# Mutating a nanobody against a bacterial LigD domain

The target is a bacterial DNA polymerase LigD domain protein.

Target sequence: MPLIEIARTKTKDEAMAALDTWRERYPAAADRLQPADVLVDGMRGPSSIWYRIRINLQHVPPDQRPRRRN

Starting nanobody, numbered sequentially along the chain: EVQLVESGGGLVEAGGSLRLSCVASGLEFKYADMAWFRQVPGQEREFVSHITRSRDKTYYADSVKGRFTISRDNAKNAMYLQMNELKPDDTAVYYCAAVQYAGRPSPRPSWYQFWGQGTQVTVSS

In silico complex, binder last:
Amino acid sequence: MPLIEIARTKTKDEAMAALDTWRERYPAAADRLQPADVLVDGMRGPSSIWYRIRINLQHVPPDQRPRRRN
Amino acid sequence: EVQLVESGGGLVEAGGSLRLSCVASGLEFKYADMAWFRQVPGQEREFVSHITRSRDKTYYADSVKGRFTISRDNAKNAMYLQMNELKPDDTAVYYCAAVQYAGRPSPRPSWYQFWGQGTQVTVSS
């Protein structure tokens, strides 16, 4: 599946802000996402919890997908 | 379990006002995009308004723009719809809807994961 990771952050607020920034940067891709395409994970590290956001691009036409240089 | 509970519906004369409330539980409200939809029996649900988890971004159907105002209070896990200058055509069951971690907010009902039971608004001429 065409999963990309767009953020790793120490707080959930930072993760949600990164998701909002990504939507603004890639509006065509964002318009194609379904709710299940956005994966927000709370991750347990050795000494702290951190957050990861991944996007499933399966419903985004290839010509509208973000480049994988981020 | 996520629950959305609407209130504030009722009977009002044309030109009047009502304020609808939606109280949410079981979800992280501050991270949810919220919406109001309405439905007349025998018709599909019609988009009314949505508000993103950022209060800076609100959207309205053309039929209600300028008359209805959506707002939210994250401290109370609540969303509101102030309805002014009501018309008989506004008569419907009004539904609260929510989605978490989605892409951009959408006027389509299928975009929203959670729904309330609805509250009746009746506008008499």

All structures and binding effects here are computed predictions; none has been measured.

## Trial 1: Y101->F and G103->E

Quick sanity check on Y101->F with G103->E: predicted gain, loss, or wash?

Result: A wash. In the binder's CDR3, F101 still packs against the target's M16, V38 and V40, but loses tyrosine's contact with K12, hydrogen bond included. A backbone hydrogen bond to the target's R23 shifts from position 103 to 101, and E103 only grazes D20 and R23. The hydroxyl looks dispensable, though the paired mutations could mask each other. The starting design remains the incumbent.

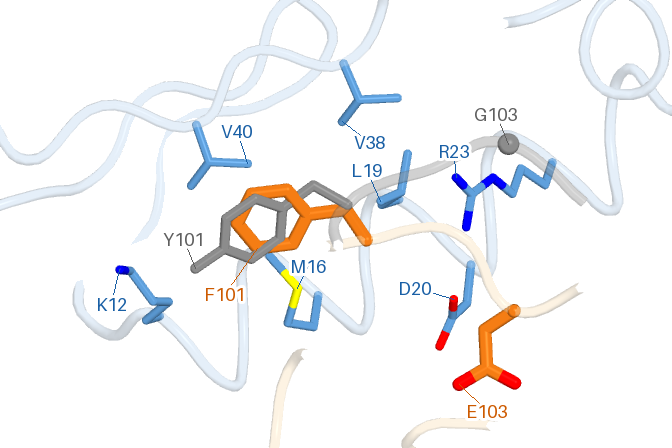
Y101->F and G103->E near the target's K12, M16, R23, V38 and V40, with old side chains gray, new ones orange and target residues blue. These views use one predicted model apiece and draw its polar contacts as dashes; only those that persist from model to model count as bonds in the text.

## Trial 2: S54->H

Could S54->H cost the binder some of its predicted grip?

Result: No, it stays about the same. The CDR2 serine has no stable contact, whereas histidine packs against the target's D20 and hydrogen-bonds to it. Meanwhile, the binder's K57 loses its salt bridge to E24, and Y101 loses packing against K12 and V38, perhaps cancelling the benefit. The incumbent stays.

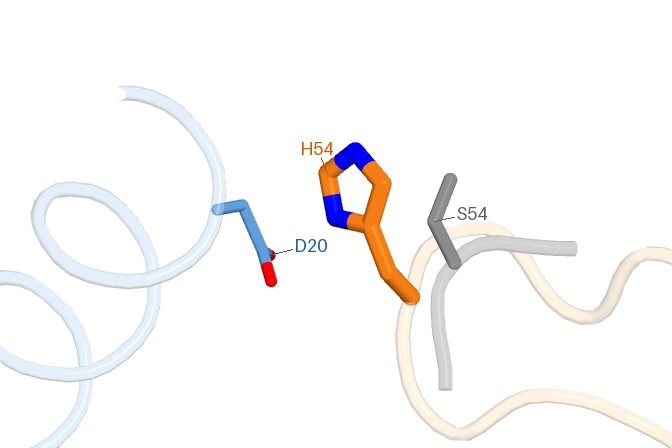
S54->H beside the target's D20.

## Trial 3: P107->Y

Does P107->Y reduce the binder's predicted affinity?

Result: No, it seems to increase. Neither residue at this CDR3 position makes lasting contact with the target. Nearby, the backbone hydrogen bond to the target's R23 passes from A102 to Y101, while packing against V38 and P35 thins. Removing proline may let the loop settle differently, but the contacts don't explain the gain. This variant becomes the incumbent.

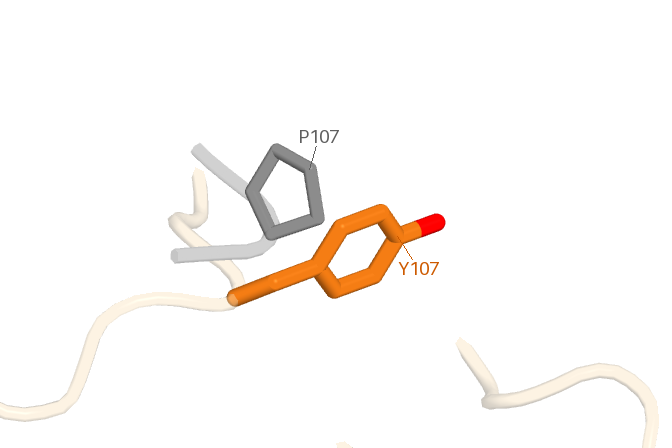
P107->Y, with no target residue close enough to draw.

## Trial 4: R53->E and Y101->R

How does predicted affinity change with R53->E and Y101->R?

Result: It falls sharply, and no reliable bound arrangement emerges. R53, in CDR2, packs against the target's M16 and forms a salt bridge with D20, which glutamate would be expected to repel. Arginine at 101 brings charge to the greasy patch around M16 and V40. Either could be responsible, and neither is kept.

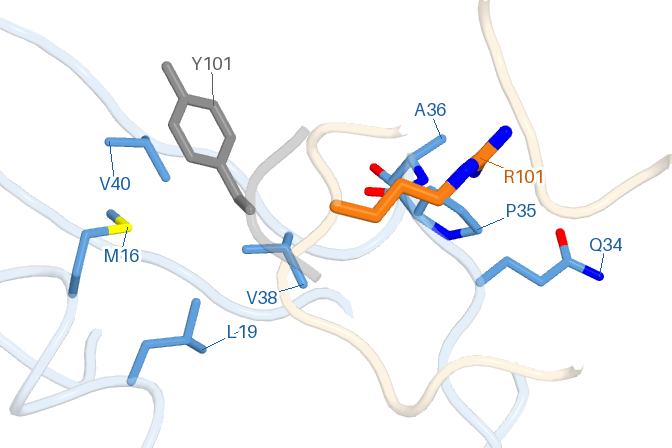
Y101->R, with the variant laid onto the earlier design's pose, near the target's M16, L19, P35, V38 and V40.

## Trial 5: Y31->E

Which is predicted to bind more tightly, the Y31->E variant or the incumbent?

Result: The incumbent, by far. Y31, in CDR1, lies against K12 and M16 on a target helix and hydrogen-bonds to D13. Glutamate removes the ring and would put negative charge near D13, which may be why the variant has no convincing docked position.

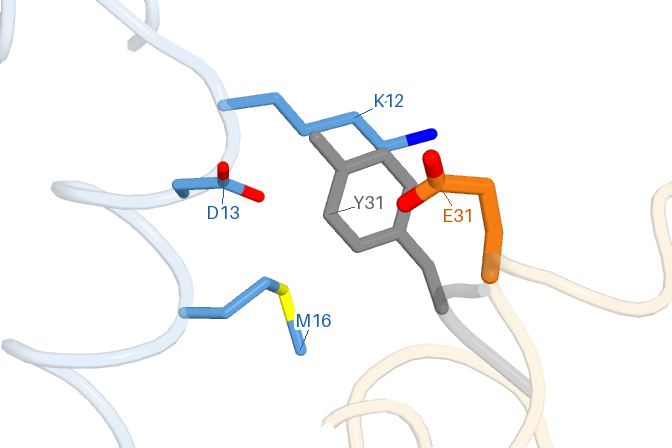
Y31->E beside the target's K12, D13 and M16.

## Trial 6: E28->H

Is E28->H a predicted gain, loss, or wash?

Result: A loss. The binder's E28, in CDR1, forms a salt bridge with the target's K12. Histidine, usually neutral, only brushes that lysine, so the missing charge pair is the likely cost. E28 stays.

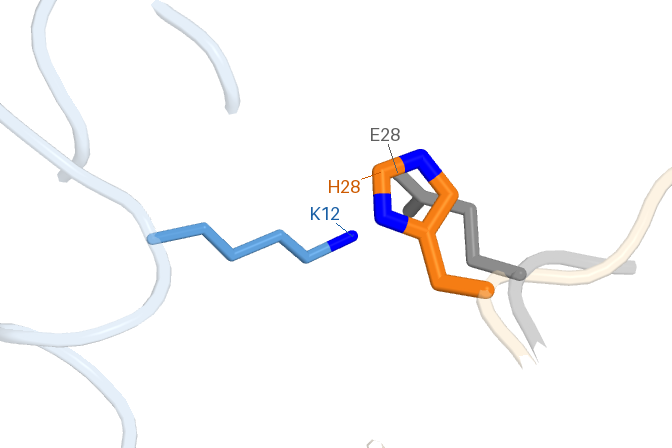
E28->H beside the target's K12.

## Trial 7: Y31->Q

Could Y31->Q loosen the binder's modelled grip?

Result: Yes, drastically, leaving the binding geometry uncertain. Glutamine is neutral and could in principle hydrogen-bond to the target's D13, but it lacks tyrosine's flat face for K12 and M16. Charge repulsion alone therefore seems not to explain the glutamate result. Y31 stays.

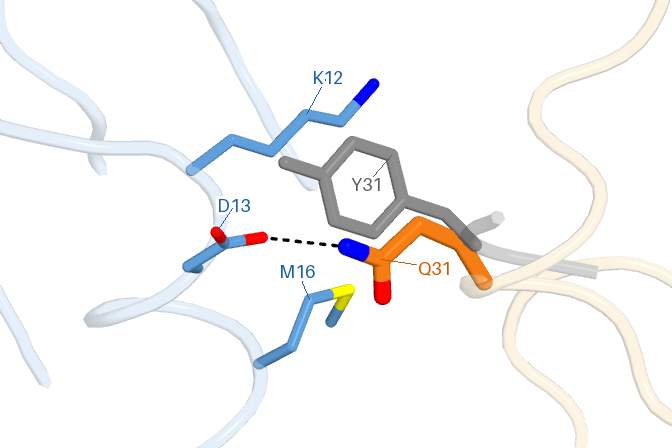
Y31->Q near the target's K12, D13 and M16.

## Trial 8: R53->I

Does R53->I lower predicted affinity?

Result: Yes, steeply, and the binder cannot be placed with confidence. Isoleucine removes an awkward positive charge near the target's R23 and might suit M16, but it is short, branched and unable to bond with D20. Reach and a polar tip probably matter here. The mutation is dropped.

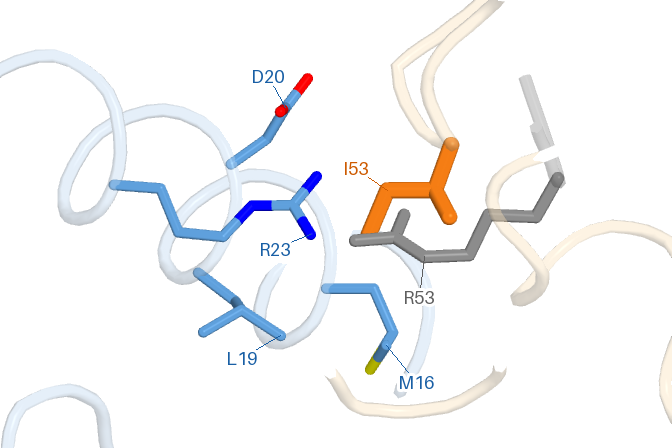
R53->I among the target's M16, L19, D20 and R23.

## Trial 9: Q113->M

What does Q113->M do to predicted affinity?

Result: It holds steady. In CDR3, glutamine skims the target's P35, while methionine packs against it, and the binder's W111 picks up contact with L33. Extra nonpolar contact here apparently adds little, so the incumbent stays.

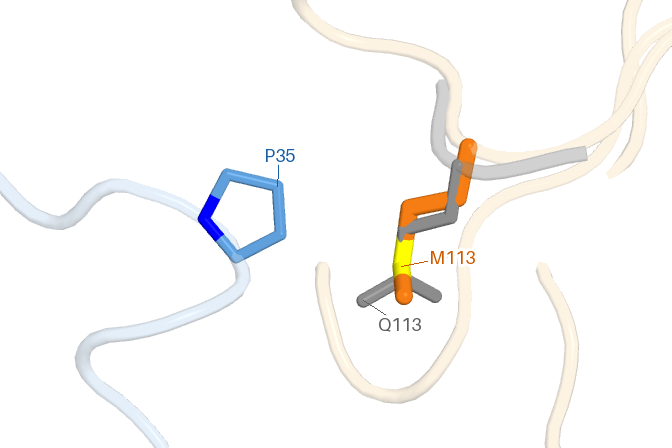
Q113->M beside the target's P35.

## Trial 10: Y101->R

Between the Y101->R variant and the incumbent, which has the tighter predicted binding?

Result: The incumbent, by a wide margin; the variant finds no dependable pose. Y101 packs against the target's K12, M16 and V40 and hydrogen-bonds to K12. A flexible, positive side chain probably fits poorly on a nonpolar patch beside a lysine. This mutation alone is enough for a loss like trial 4's, leaving the effect of R53->E unknown.

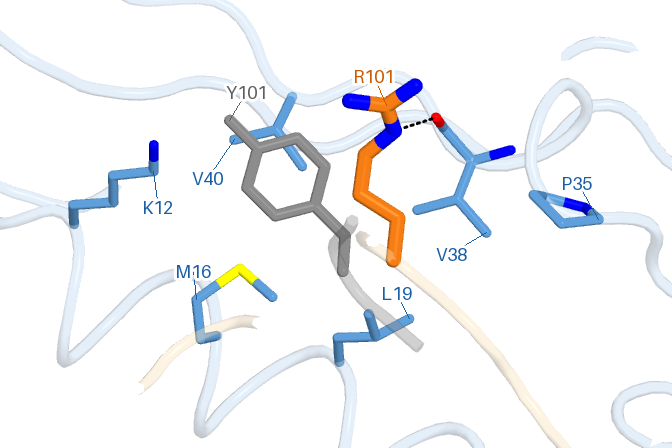
Y101->R near the target's K12, M16, V38 and V40.

## Trial 11: E28->Y

Quick check on E28->Y: do the predictions show a gain, loss, or wash?

Result: A loss. Like histidine, tyrosine gives up the salt bridge and makes only glancing contact with the target's K12. A new salt bridge between the binder's R55 and the target's E24 doesn't make up the difference. Negative charge seems more useful than a ring here, and E28 stays.

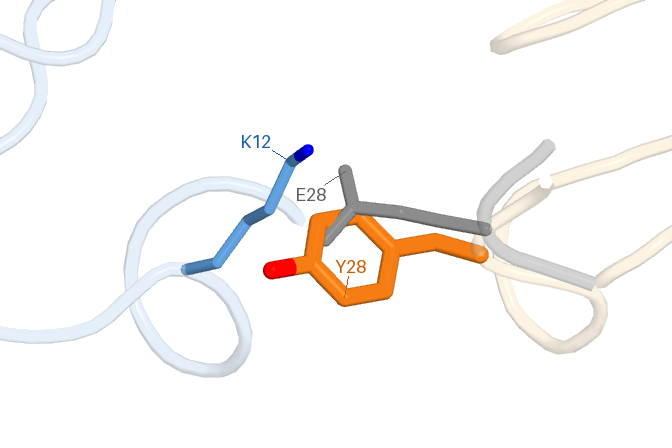
E28->Y next to the target's K12.

## Trial 12: Y31->G

Could Y31->G cost the binder some of its computed hold on the target?

Result: Yes, a great deal, and no credible complex emerges. Glycine leaves no side chain to cover the target's K12 and M16 or bond with D13, and it may also make CDR1 floppier. The incumbent stays.

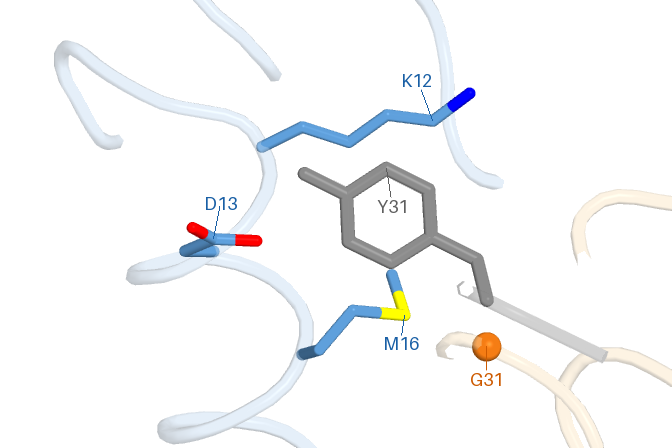
Y31->G by the target's K12, D13 and M16.

## Trial 13: Y101->S

Does Y101->S weaken predicted binding?

Result: Yes, severely, with no well-defined docking. Serine keeps a hydroxyl but is probably too small to cover the target's M16 and V40 or reach K12. Phenylalanine was tolerated in trial 1, albeit alongside another mutation, which suggests the ring is what counts. Y101 stays.

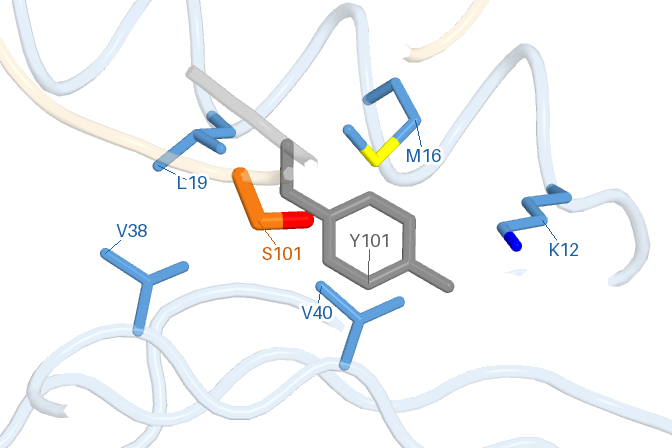
Y101->S near the target's K12, M16, V38 and V40.

## Trial 14: S54->H

How does predicted affinity respond to S54->H in the design carrying Y107?

Result: It rises. As in trial 2, histidine replaces an unengaged serine, packing against the target's D20 and hydrogen-bonding to it. This time no contacts are lost elsewhere, which may explain the difference: a mutation's value can depend on its background. The new incumbent carries H54 and Y107.

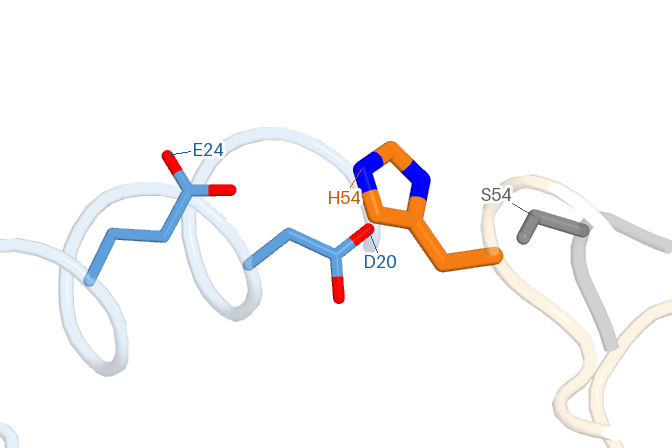
S54->H near the target's D20 and E24.

## Trial 15: R53->Y and G103->N

Which is expected to bind more tightly, the incumbent or the variant with R53->Y and G103->N?

Result: The variant. Y53 keeps arginine's packing against the target's M16, adds packing against D20, and trades the salt bridge for hydrogen bonds to D20 and R23. It also removes the like-charge pairing with R23. N103, like glycine, hardly meets R23. Elsewhere, the binder's R104 gains packing against D31, while Y31 loses it against K12.

The contacts point toward Y53, but neither mutation is tested alone, so credit can't be assigned. Both enter the incumbent.

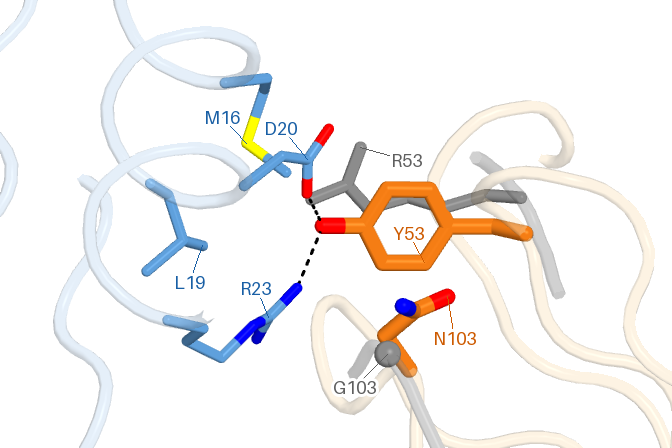
R53->Y and G103->N near the target's M16, L19, D20 and R23.

## Trial 16: A102->P

Gain, loss, or wash: what is predicted for A102->P?

Result: A large loss, with the binder's placement unresolved. Alanine makes only faint contact with the target's R23, so lost contacts explain little. Proline restricts the backbone and removes its amide hydrogen, possibly distorting CDR3 right beside Y101. A102 stays.

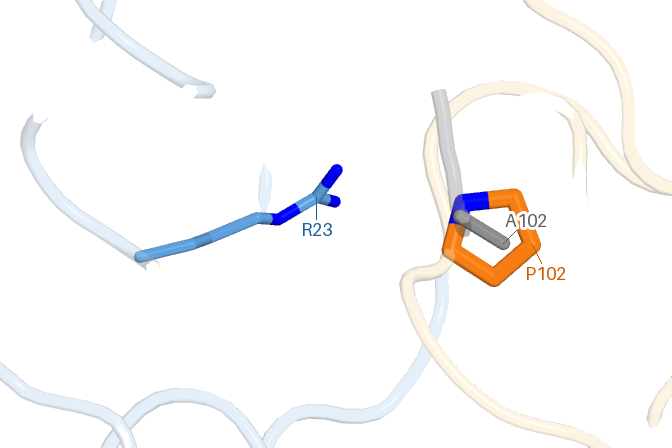
A102->P near the target's R23.

## Trial 17: H54->S and W111->F

Could H54->S with W111->F loosen the predicted grip?

Result: Yes, it loosens. S54 now hydrogen-bonds to the target's D20 but lacks histidine's packing. In CDR3, tryptophan rests on the target's Q34 and P35, whereas the smaller phenylalanine covers only P35. Trial 14 suggests that reverting H54 contributes, while the share of W111->F is unknown. Neither is kept.

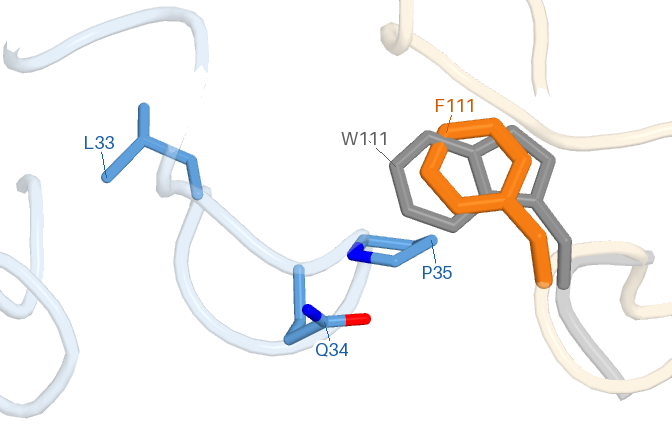
W111->F beside the target's L33, Q34 and P35.

## Trial 18: Y31->M

Does Y31->M reduce the affinity expected of the binder?

Result: Yes, greatly, and no trustworthy pose remains. In this incumbent, Y31 packs against the target's M16 and hydrogen-bonds to D13. Methionine offers nonpolar bulk but neither a rigid ring nor a hydrogen bond donor. Taken with the glutamate, glutamine and glycine results, this suggests the site needs tyrosine's shape, perhaps together with its hydroxyl. The incumbent stays.

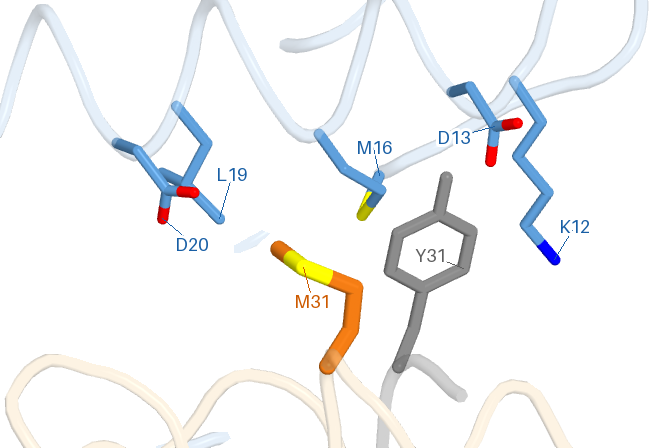
Y31->M near the target's K12, D13, M16, L19 and D20.

## What this target wants

The best design comes from trial 15 and carries R53->Y, S54->H, G103->N and P107->Y. It is predicted to bind far better than the starting nanobody, with a confidently modelled interface.

Final sequence: EVQLVESGGGLVEAGGSLRLSCVASGLEFKYADMAWFRQVPGQEREFVSHITYHRDKTYYADSVKGRFTISRDNAKNAMYLQMNELKPDDTAVYYCAAVQYANRPSYRPSWYQFWGQGTQVTVSS

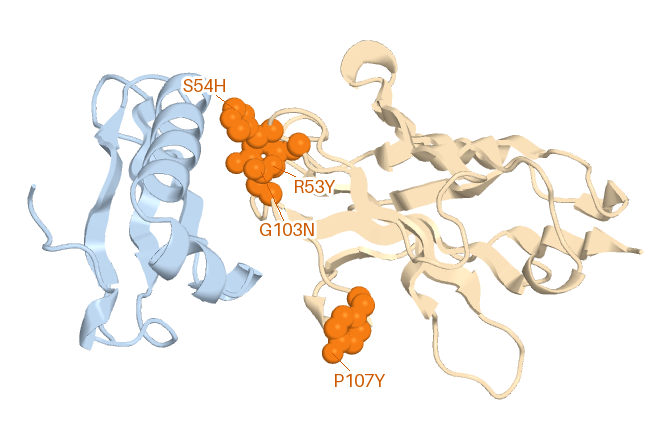
The whole final complex, with the target pale blue, the binder pale orange and the side chains that differ from the start as orange spheres.

The predictions favor aromatic side chains around the target's M16, with polar tips that meet its charged neighbours. The binder's Y31 bonds to D13, Y53 to D20 and R23, and Y101 to K12, while also covering V40. Tyrosine is the only residue tried that works at 31, whereas phenylalanine may serve at 101.

Around that core, they favor a negative charge at binder position 28, facing K12, and histidine at 54, against D20. Y107 helps without a steady contact, and N103 has no separately established benefit. The final model also pairs the binder's K30 with D13, R55 with E24, R104 with D31 and L33, V99 with P35, and W111 with Q34 and P35, though none of these is tested alone.

The predictions argue against non-aromatic replacements at 31 or 101, a short nonpolar residue at 53, neutral rings at 28, and proline at 102.